# Designing a nanobody against the YceI protein of Thermonema

## Target and starting point

The target is a polyisoprenoid-binding protein, YceI, from Thermonema, and the sequence used may be only one domain of it. Proteins of this family are known for holding long, greasy isoprenoid lipids inside a β-barrel. The binder is a nanobody of 123 residues, numbered here straight along the chain rather than by an antibody scheme. Nothing on this page was tested at the bench: structures and rankings alike came from computation, and real binding remains unknown.

Target sequence: MKTWKVDPTHAVVEFAVPHMVIGEVVGVFQRFEASLKVPSLEFEQAQLSARIETASIFTNHEPRDKHLCSADFFDTEHFPYMTFESRRFVSKGNRTYDIEGMLEIKGRALPFTLHAQYKGLQMDPWGNDRLGFAAEGKLNRILWGLTWNNLLQNGAYLIGHEVRLRIACELITEEAYKKLFAQG

Starting nanobody: QVQLVESGGGLVQAGGSLRLSCAASGFLFNTFAEGWYRQAPGKEREFVAAIKWFDDKTYYADSVKGRFTISRDNAKNTVYLQMNSLKPEDTAVYYCAVKILDRGGRARLITYWGQGTQVTVSS

Computed backbone of the complex, before any changes:
Amino acid sequence: MKTWKVDPTHAVVEFAVPHMVIGEVVGVFQRFEASLKVPSLEFEQAQLSARIETASIFTNHEPRDKHLCSADFFDTEHFPYMTFESRRFVSKGNRTYDIEGMLEIKGRALPFTLHAQYKGLQMDPWGNDRLGFAAEGKLNRILWGLTWNNLLQNGAYLIGHEVRLRIACELITEEAYKKLFAQG
Amino acid sequence: QVQLVESGGGLVQAGGSLRLSCAASGFLFNTFAEGWYRQAPGKEREFVAAIKWFDDKTYYADSVKGRFTISRDNAKNTVYLQMNSLKPEDTAVYYCAVKILDRGGRARLITYWGQGTQVTVSS
Repeated sequence: MKTWKVDPTHAVVEFAVPHMVIGEVVGVFQRFEASLKVPSLEFEQAQLSARIETASIFTNHEPRDKHLCSADFFDTEHFPYMTFESRRFVSKGNRTYDIEGMLEIKGRALPFTLHAQYKGLQMDPWGNDRLGFAAEGKLNRILWGLTWNNLLQNGAYLIGHEVRLRIACELITEEAYKKLFAQG
Repeated sequence: QVQLVESGGGLVQAGGSLRLSCAASGFLFNTFAEGWYRQAPGKEREFVAAIKWFDDKTYYADSVKGRFTISRDNAKNTVYLQMNSLKPEDTAVYYCAVKILDRGGRARLITYWGQGTQVTVSS
């Protein structure tokens, strides 16, 4: 059993939600951590734990980011983190896995599945092993209480209910992760 | 404009204790970790202790485990290093550091340093 940690300098947690029917708001969460515990890269036996700081949301529009942190959305003062804890990895073939688990947002923990692709193992120029992953997910934000919206004149909603998540990351060993603190 | 100001250094007998403080000011955004490093004369700067912003997990160099404790007071933007059972080999200039995760272009860790405070442990 080995613990792998997300390298914060080679990771992105991105989301997208429909806006005005015809467009999208795209953003990221800038602070997050995750660990993957896995025996010998046997991912069906892996455990993923992840936590995202809600106040780190960034959409490159300061008034929108402030609103997303307010009680209308994430309410980051009262709910500083979203969390995901996996329950099982189900192989779907071709290095892909459904990672089933519980996603907690605003105090509500509900079943959620990430669709992941293992990209492989590489050694970096400094001799450290790295695992590559990409993952996607879709959620109905209303189920977690993220219900703010408006109606357009044509009767459609200003903001869609389906949020798409896209994650790309490199994982490093726990030993390599500790070196991030030693670099001067 | 991040500024780090260390205090609490000085001369102490072997076996004694000191507490270092590091007050941070300026705009601290996307902090990854805060920590302490030290540099003895003629040696490279070495890691001593760190506290991770995200979950307050602490990390220590093997040479100080069990003797030094890092802690943080978020209300005061201050990080502390409690140093107990001091040895002459702990003599060094101690630097406070803050690591920021900068995502303004390619993501990278940027380290901001304090000016240092001298700790001298006499035998």

The modelled site on the target had three parts. One was a mostly greasy helix near the end of the chain, with Y177, L180, F181 and A182. Another was a set of strands rich in charge, with K5, R31, E33, R51 and E53, but also holding the aromatics F32 and Y81. The third was made of loops, including P8, T9, Q30, Q183 and G184.

In the starting model, the binder's F32 (CDR1) packed against the target's helix and P8. Binder F54 (CDR2) sat among the strands, and binder K52 paired with target E33. In CDR3, binder L101 lay on target P8, while binder R103 reached the backbone of the target's loop and strand residues. In each round, mutations were made to the parent sequence, meaning the best-ranked design so far.

## Round 1: W53→A

W53 sat in CDR2 beside F54. Despite its size, it made only slight contact with the target's R31 and E53. The mutation cut this large aromatic down to a methyl group.

The mutant ranked higher and became the parent sequence. A53 had no steady contact, and neighbouring F54 lost a backbone hydrogen bond to target R51. Probably the bulky ring had earned little where it sat, so removing it cost little.

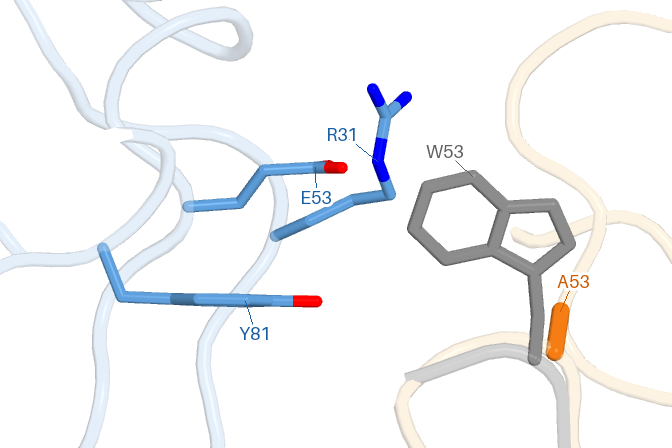
W53→A, with the old side chain in gray, the new one in orange and the target's R31, E53 and Y81 in blue. Here and below, any dashes link polar atoms that lie close in one sampled model; a bond that most other predictions lack is treated as absent in the text.

## Round 2: F54→M/R103→Y/A107→S

Binder F54 packed against target F32, E33, R51 and Y81, with a backbone hydrogen bond to Y81. R103, in CDR3, used its side chain to hydrogen-bond the backbone of target P8, A11 and Q30, and also packed on Q30 and F32. A107 rested on target T9. The mutations brought in a flexible thioether, a phenol and a small hydroxyl.

This triple mutant was predicted to bind more weakly, and the parent sequence stayed. M54 kept its neighbours and S107 still touched T9, but Y103 held only Q30. The lost hydrogen bonds at 103 are a likely contributor, though the three changes were not separated.

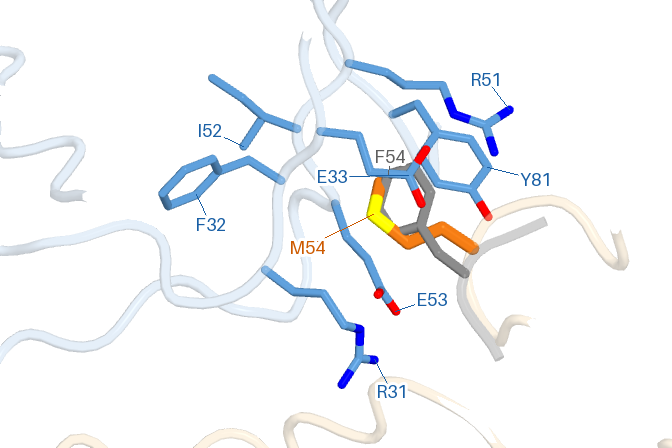
F54→M beside the target's R31, F32, E33, R51, I52, E53 and Y81.

## Round 3: F32→Y/F54→Y

Binder F32 packed on target P8, Y177, L180 and F181, while F54 filled its place among the strands. Each mutation kept the aromatic ring and added a hydroxyl.

The double mutant ranked far lower, so the parent sequence was kept. The model could not place it with confidence, leaving no new contacts to read. One possible reason is that a polar hydroxyl was poorly suited to one or both of these packed positions; which one mattered more is unknown.

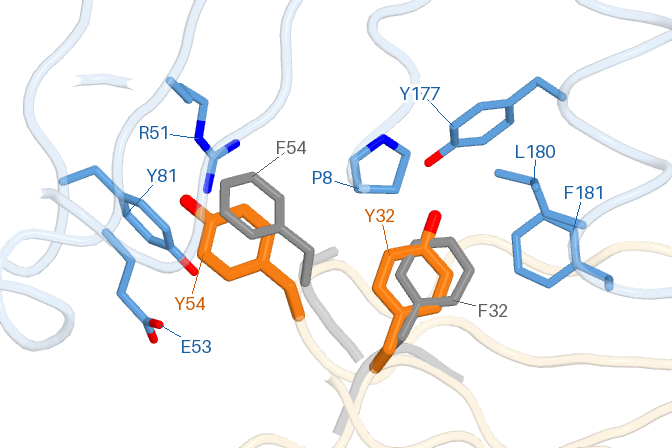
F32→Y and F54→Y laid onto the parent's pose, with the target's P8, R51, E53, Y81, Y177, L180 and F181.

## Round 4: F32→T/F54→L/L109→R

The same two phenylalanines changed again, this time to a small polar residue and to a greasy one without a ring. The third mutation put a positive charge at L109, a CDR3 residue that packed on target T9 and L180.

The design was expected to be a much weaker binder, and the parent sequence stood. Again no trustworthy pose emerged. Lost aromatic packing and a charge set beside greasy L180 could both have hurt, but the round cannot divide the blame.

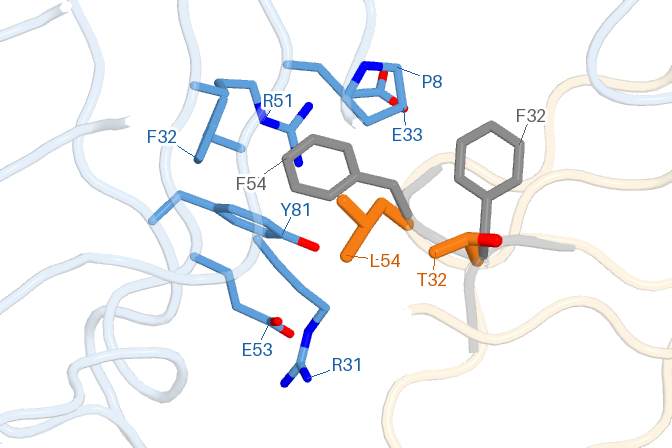
F32→T and F54→L laid onto the parent's pose, with the target's P8, R31, F32, E33, R51, E53 and Y81.

## Round 5: K52→G/T111→V

K52, in CDR2, formed a salt bridge with target E33, hydrogen-bonded Y177 and packed on Y177 and F181, although target K5 lay near with the same charge. T111, late in CDR3, only brushed Q183 and G184. Glycine removed the whole lysine side chain; valine swapped a hydroxyl for a methyl.

The pair ranked lower and was not carried forward. G52 merely grazed F181, while framework Y37 gained hydrogen bonds to the backbone of A182 and Q183. Those gains evidently did not make up the deficit, and the missing salt bridge is the plainest candidate for it.

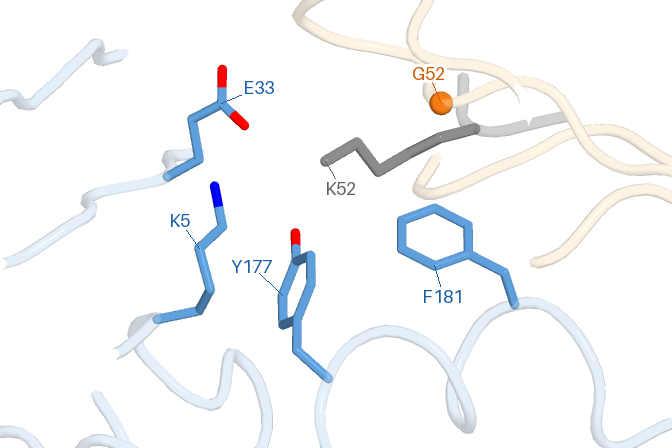
K52→G beside the target's K5, E33, Y177 and F181.

## Round 6: A107→T

A107 lay against target T9. Threonine added a little bulk and a hydroxyl at the same spot.

The ranking barely moved, and the parent sequence was retained. T107 still packed on T9 and gained no new partner, which fits the flat result.

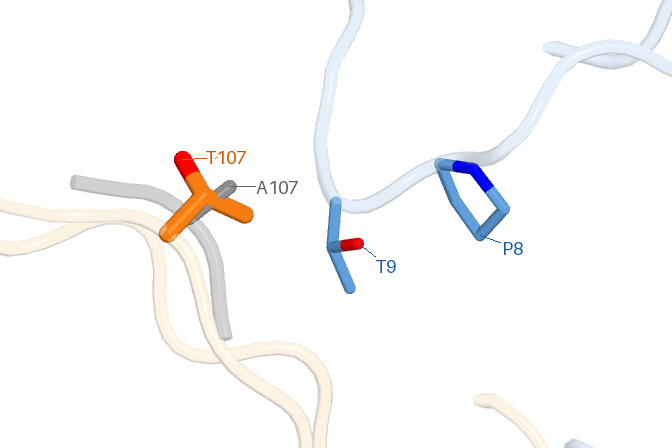
A107→T beside the target's P8 and T9.

## Round 7: Y59→F/R103→G

Y59, in CDR2, packed on the target's K178 and F181; phenylalanine kept its ring but dropped the hydroxyl. At R103, glycine took away the side chain that hydrogen-bonded the backbone of P8, A11 and Q30.

The double mutant was predicted to bind far more weakly, leaving the parent sequence in place. No confident pose was available for comparison. Losing the arginine's hydrogen bonds is the more obvious explanation, but Y59→F cannot be cleared.

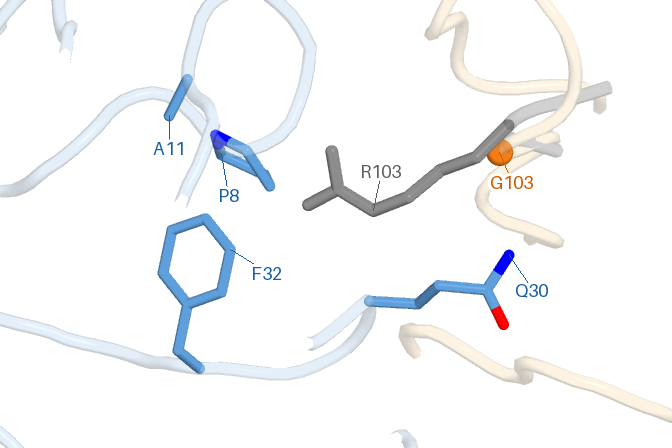
R103→G beside the target's P8, A11, Q30 and F32.

## Round 8: L101→E

L101, in CDR3, packed on target P8. Glutamate replaced its greasy side chain with a negatively charged one.

This single mutation ranked far lower, and the parent sequence held. The model lost its confident placement, so contacts cannot show how. An acid where a greasy residue had met a proline is a plausible cause, and here no second mutation clouds the result.

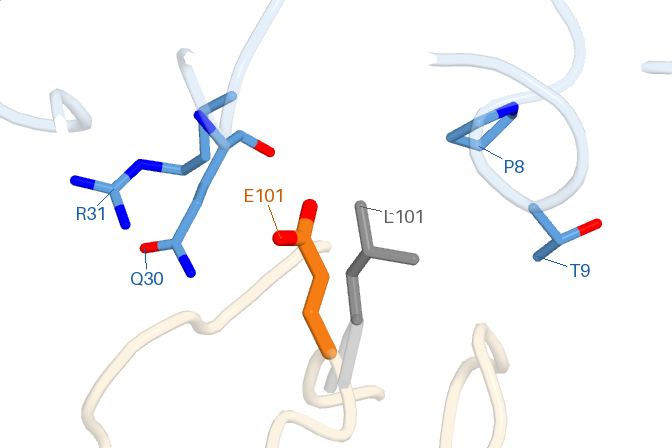
L101→E laid onto the parent's pose, with the target's P8, T9, Q30 and R31.

## Round 9: F29→N/K57→S/A107→I

F29, in CDR1, had no steady contact with the target, and K57, in CDR2, only skimmed E174. A107 again lay on T9. The mutations replaced an exposed ring with an amide, a charge with a small hydroxyl, and a methyl with a larger greasy chain.

The triple mutant was expected to be a stronger binder and became the parent sequence. I107 still packed on T9, and L101 now reached T9 as well; N30 lost its hydrogen bond to target R31. Extra greasy surface at 107 may have helped, but the other two changes could also have contributed.

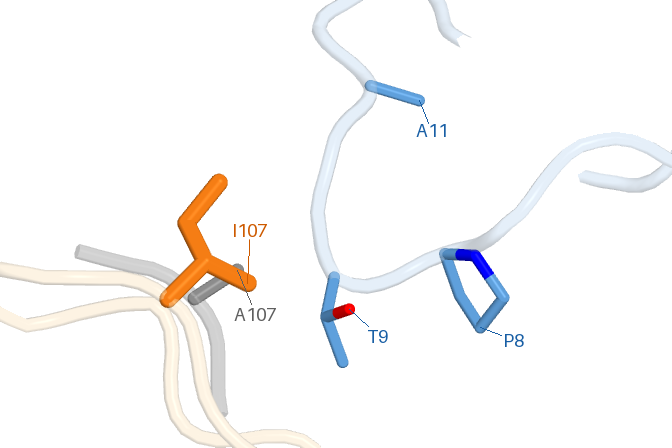
A107→I beside the target's P8, T9 and A11.

## Round 10: K52→Y/D55→T

K52 still bridged to target E33. Nearby D55 faced that same glutamate with a like charge. Tyrosine exchanged the lysine's charge for a ring, and threonine removed the aspartate's charge.

The pair ranked far lower, and the parent sequence was unchanged. Y52 packed on Y177 and K178 and hydrogen-bonded the backbone of K178, but three other binder residues, F32, Y59 and L109, lost helix contacts. Loss of the positive charge facing E33 probably mattered, though the two mutations were not tested apart.

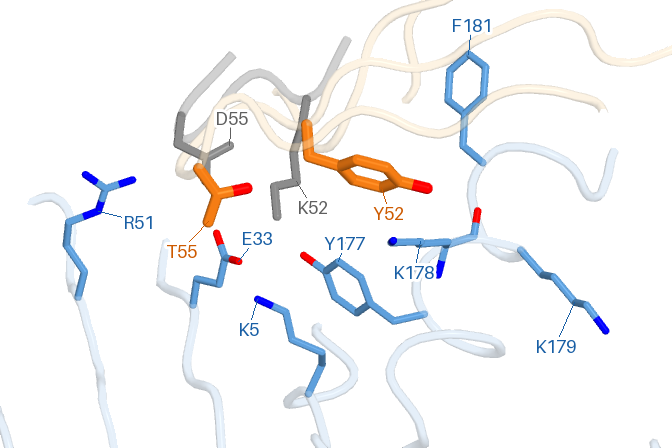
K52→Y and D55→T beside the target's K5, E33, R51, Y177, K178, K179 and F181.

## Round 11: F54→S/T111→H

F54 kept its packing among target F32, E33, R51 and Y81, and T111 just touched G184. Serine replaced the ring with a small polar group, while histidine enlarged position 111.

The design was predicted to bind more weakly, so the parent sequence remained. S54 hydrogen-bonded E33, and H111 packed on G184 and hydrogen-bonded the backbone of Q183. Even with these polar gains the design fell back, perhaps because serine could not replace the packing of the ring.

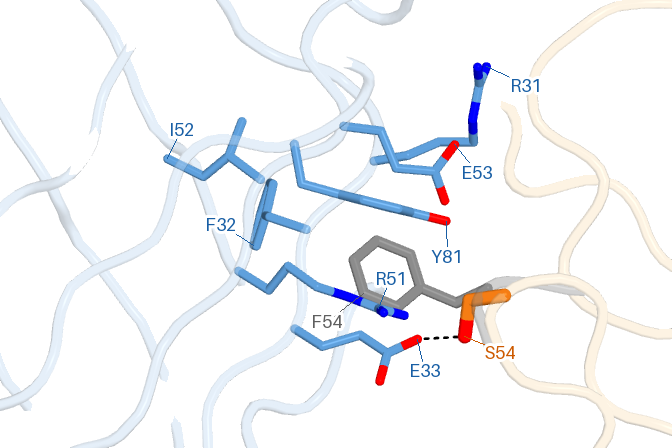
F54→S beside the target's R31, F32, E33, R51, I52, E53 and Y81.

## Round 12: F32→V/K52→R/F54→D

Three contact residues changed together. F32, against P8 and the helix, became a smaller greasy residue; K52, paired with E33, became another positively charged one; F54 became an acid.

The triple mutant ranked far lower, and the parent sequence survived. No pose was reliable enough to describe. The acid at 54 is a reasonable suspect, since it put a negative charge near target E33, but the other two changes may share the blame.

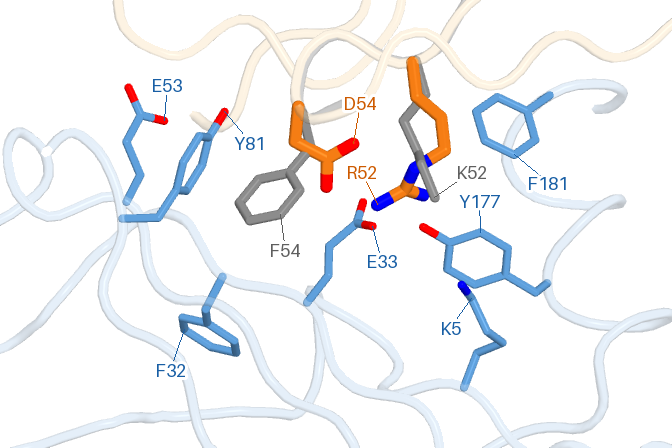
K52→R and F54→D laid onto the parent's pose, with the target's K5, F32, E33, E53, Y81, Y177 and F181.

## Round 13: T31→V/E34→M

Neither T31 nor E34, both in CDR1, had a steady contact with the target. The mutations made both positions greasier, and E34 also gave up its negative charge.

The pair ranked higher and became the parent sequence. V31 came just within reach of target R31, M34 touched nothing, and N30 regained its hydrogen bond to R31. These contacts are too slight to explain the gain, and any effect on the loop's own shape would be a guess.

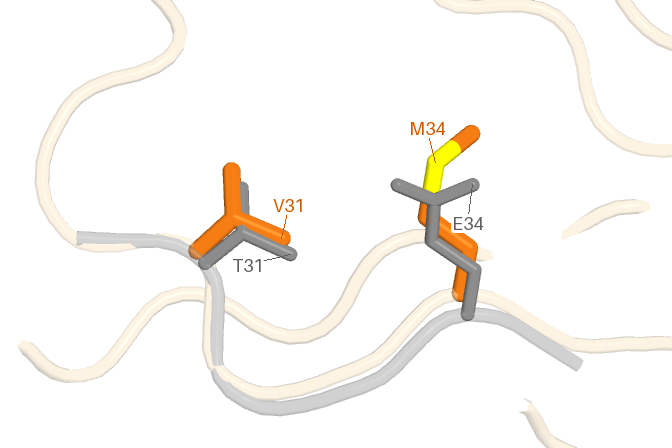
T31→V and E34→M, where no target residue lies close enough to be drawn.

## Round 14: R103→K/I107→V

R103 hydrogen-bonded the backbone of target A11 and Q30 and packed on Q30 and F32. Lysine kept the positive charge in a different head group. I107, on T9, was trimmed to valine.

The double mutant was expected to be a weaker binder, and the parent sequence stayed. K103 held on to Q30 but lost A11 and F32, while V107 still packed on T9. The arginine's broader reach for hydrogen bonds probably counted for more than its charge alone.

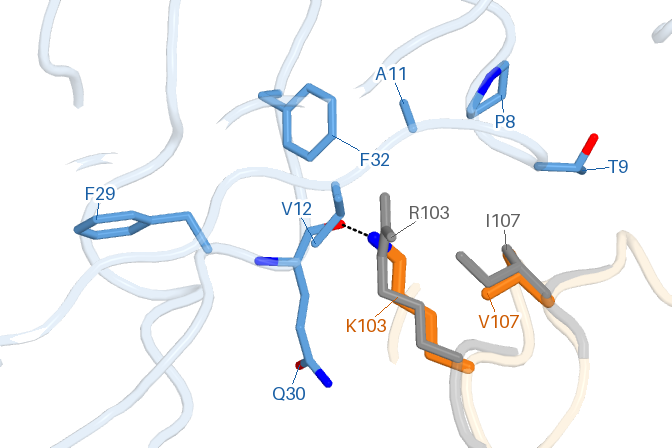
R103→K and I107→V beside the target's P8, T9, A11, V12, F29, Q30 and F32.

## Round 15: F54→G/Y59→W/R103→F

Glycine emptied the place of F54, tryptophan enlarged Y59 on K178 and F181, and phenylalanine replaced the charged R103 with a greasy ring.

The design ranked far lower and the parent sequence was kept. G54 scarcely met R51 and Y81, and F103 packed on Q30 without hydrogen bonds; W59 retained both its neighbours. The losses at 54 and 103 offer the likelier explanation, though their shares are unknown.

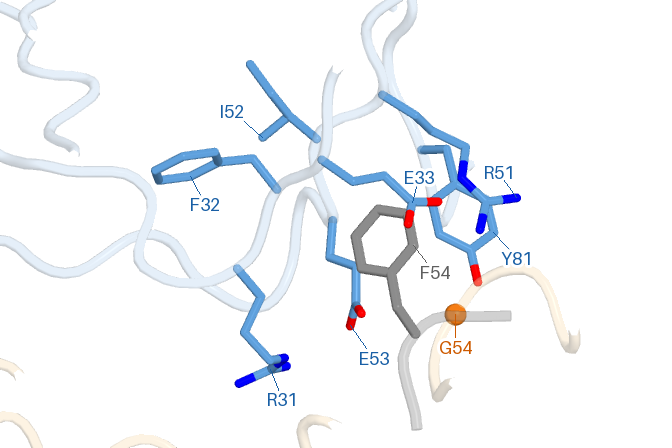
F54→G beside the target's R31, F32, E33, R51, I52, E53 and Y81.

## Round 16: D102→R

D102, in CDR3, had no steady contact with the target. Arginine reversed its charge and lengthened it.

The ranking was essentially unchanged, so the parent sequence was not replaced. R102 found no steady partner either, consistent with a position that faces away from the interface.

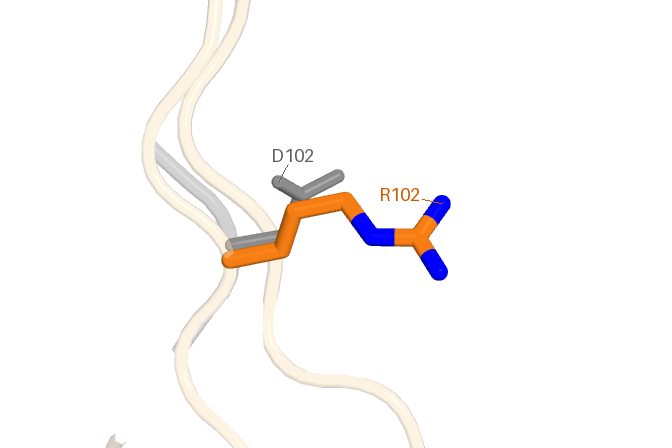
D102→R, where no target residue lies close enough to be drawn.

## The final design

The best design was the parent sequence set in round 13. It carried F29→N, T31→V, E34→M, W53→A, K57→S and A107→I, and it was predicted to bind far more tightly than the starting nanobody. The modelled interface was only moderately confident.

Final nanobody: QVQLVESGGGLVQAGGSLRLSCAASGFLNNVFAMGWYRQAPGKEREFVAAIKAFDDSTYYADSVKGRFTISRDNAKNTVYLQMNSLKPEDTAVYYCAVKILDRGGRIRLITYWGQGTQVTVSS

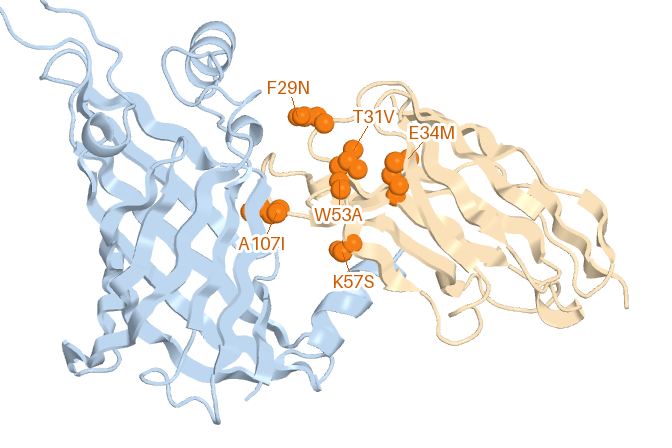
The whole final complex, with the target in pale blue, the binder in pale orange and the side chains that differ from the start as orange spheres.

## What this target wants from a binder

The predictions favored greasy contacts at both ends of the site, joined by a few well-placed polar ones. Binder position 101 gave the clearest lesson: it wanted a greasy side chain against target P8, and an acid there was predicted to be very harmful on its own.

Phenylalanine was favored at binder positions 32 and 54. No replacement ranked higher at either, whether polar, charged, smaller or, at 54, simply a ringless greasy residue. Those mutations always came in company, however, so the cost of each remains uncertain. The same doubt applies to Y59 and L109, whose contacts with the target's helix are best left alone.

At position 52, the lysine that pairs with target E33 was favored; glycine and tyrosine both appeared in lower-ranked designs, as did arginine, though beside two other risky changes. At 103, arginine was favored for its hydrogen bonds to the target's backbone, and tyrosine, glycine, lysine and phenylalanine all came with lower rankings, never alone.

Position 107, over target T9, was more forgiving: threonine changed little, and isoleucine belonged to a combination that ranked higher. Position 53 did better with a small residue than with a large ring making poor contact, and 102 tolerated a reversed charge. The predictions therefore favor keeping the greasy anchors, K52 and R103, and looking for improvements at positions that touch the target lightly or not at all.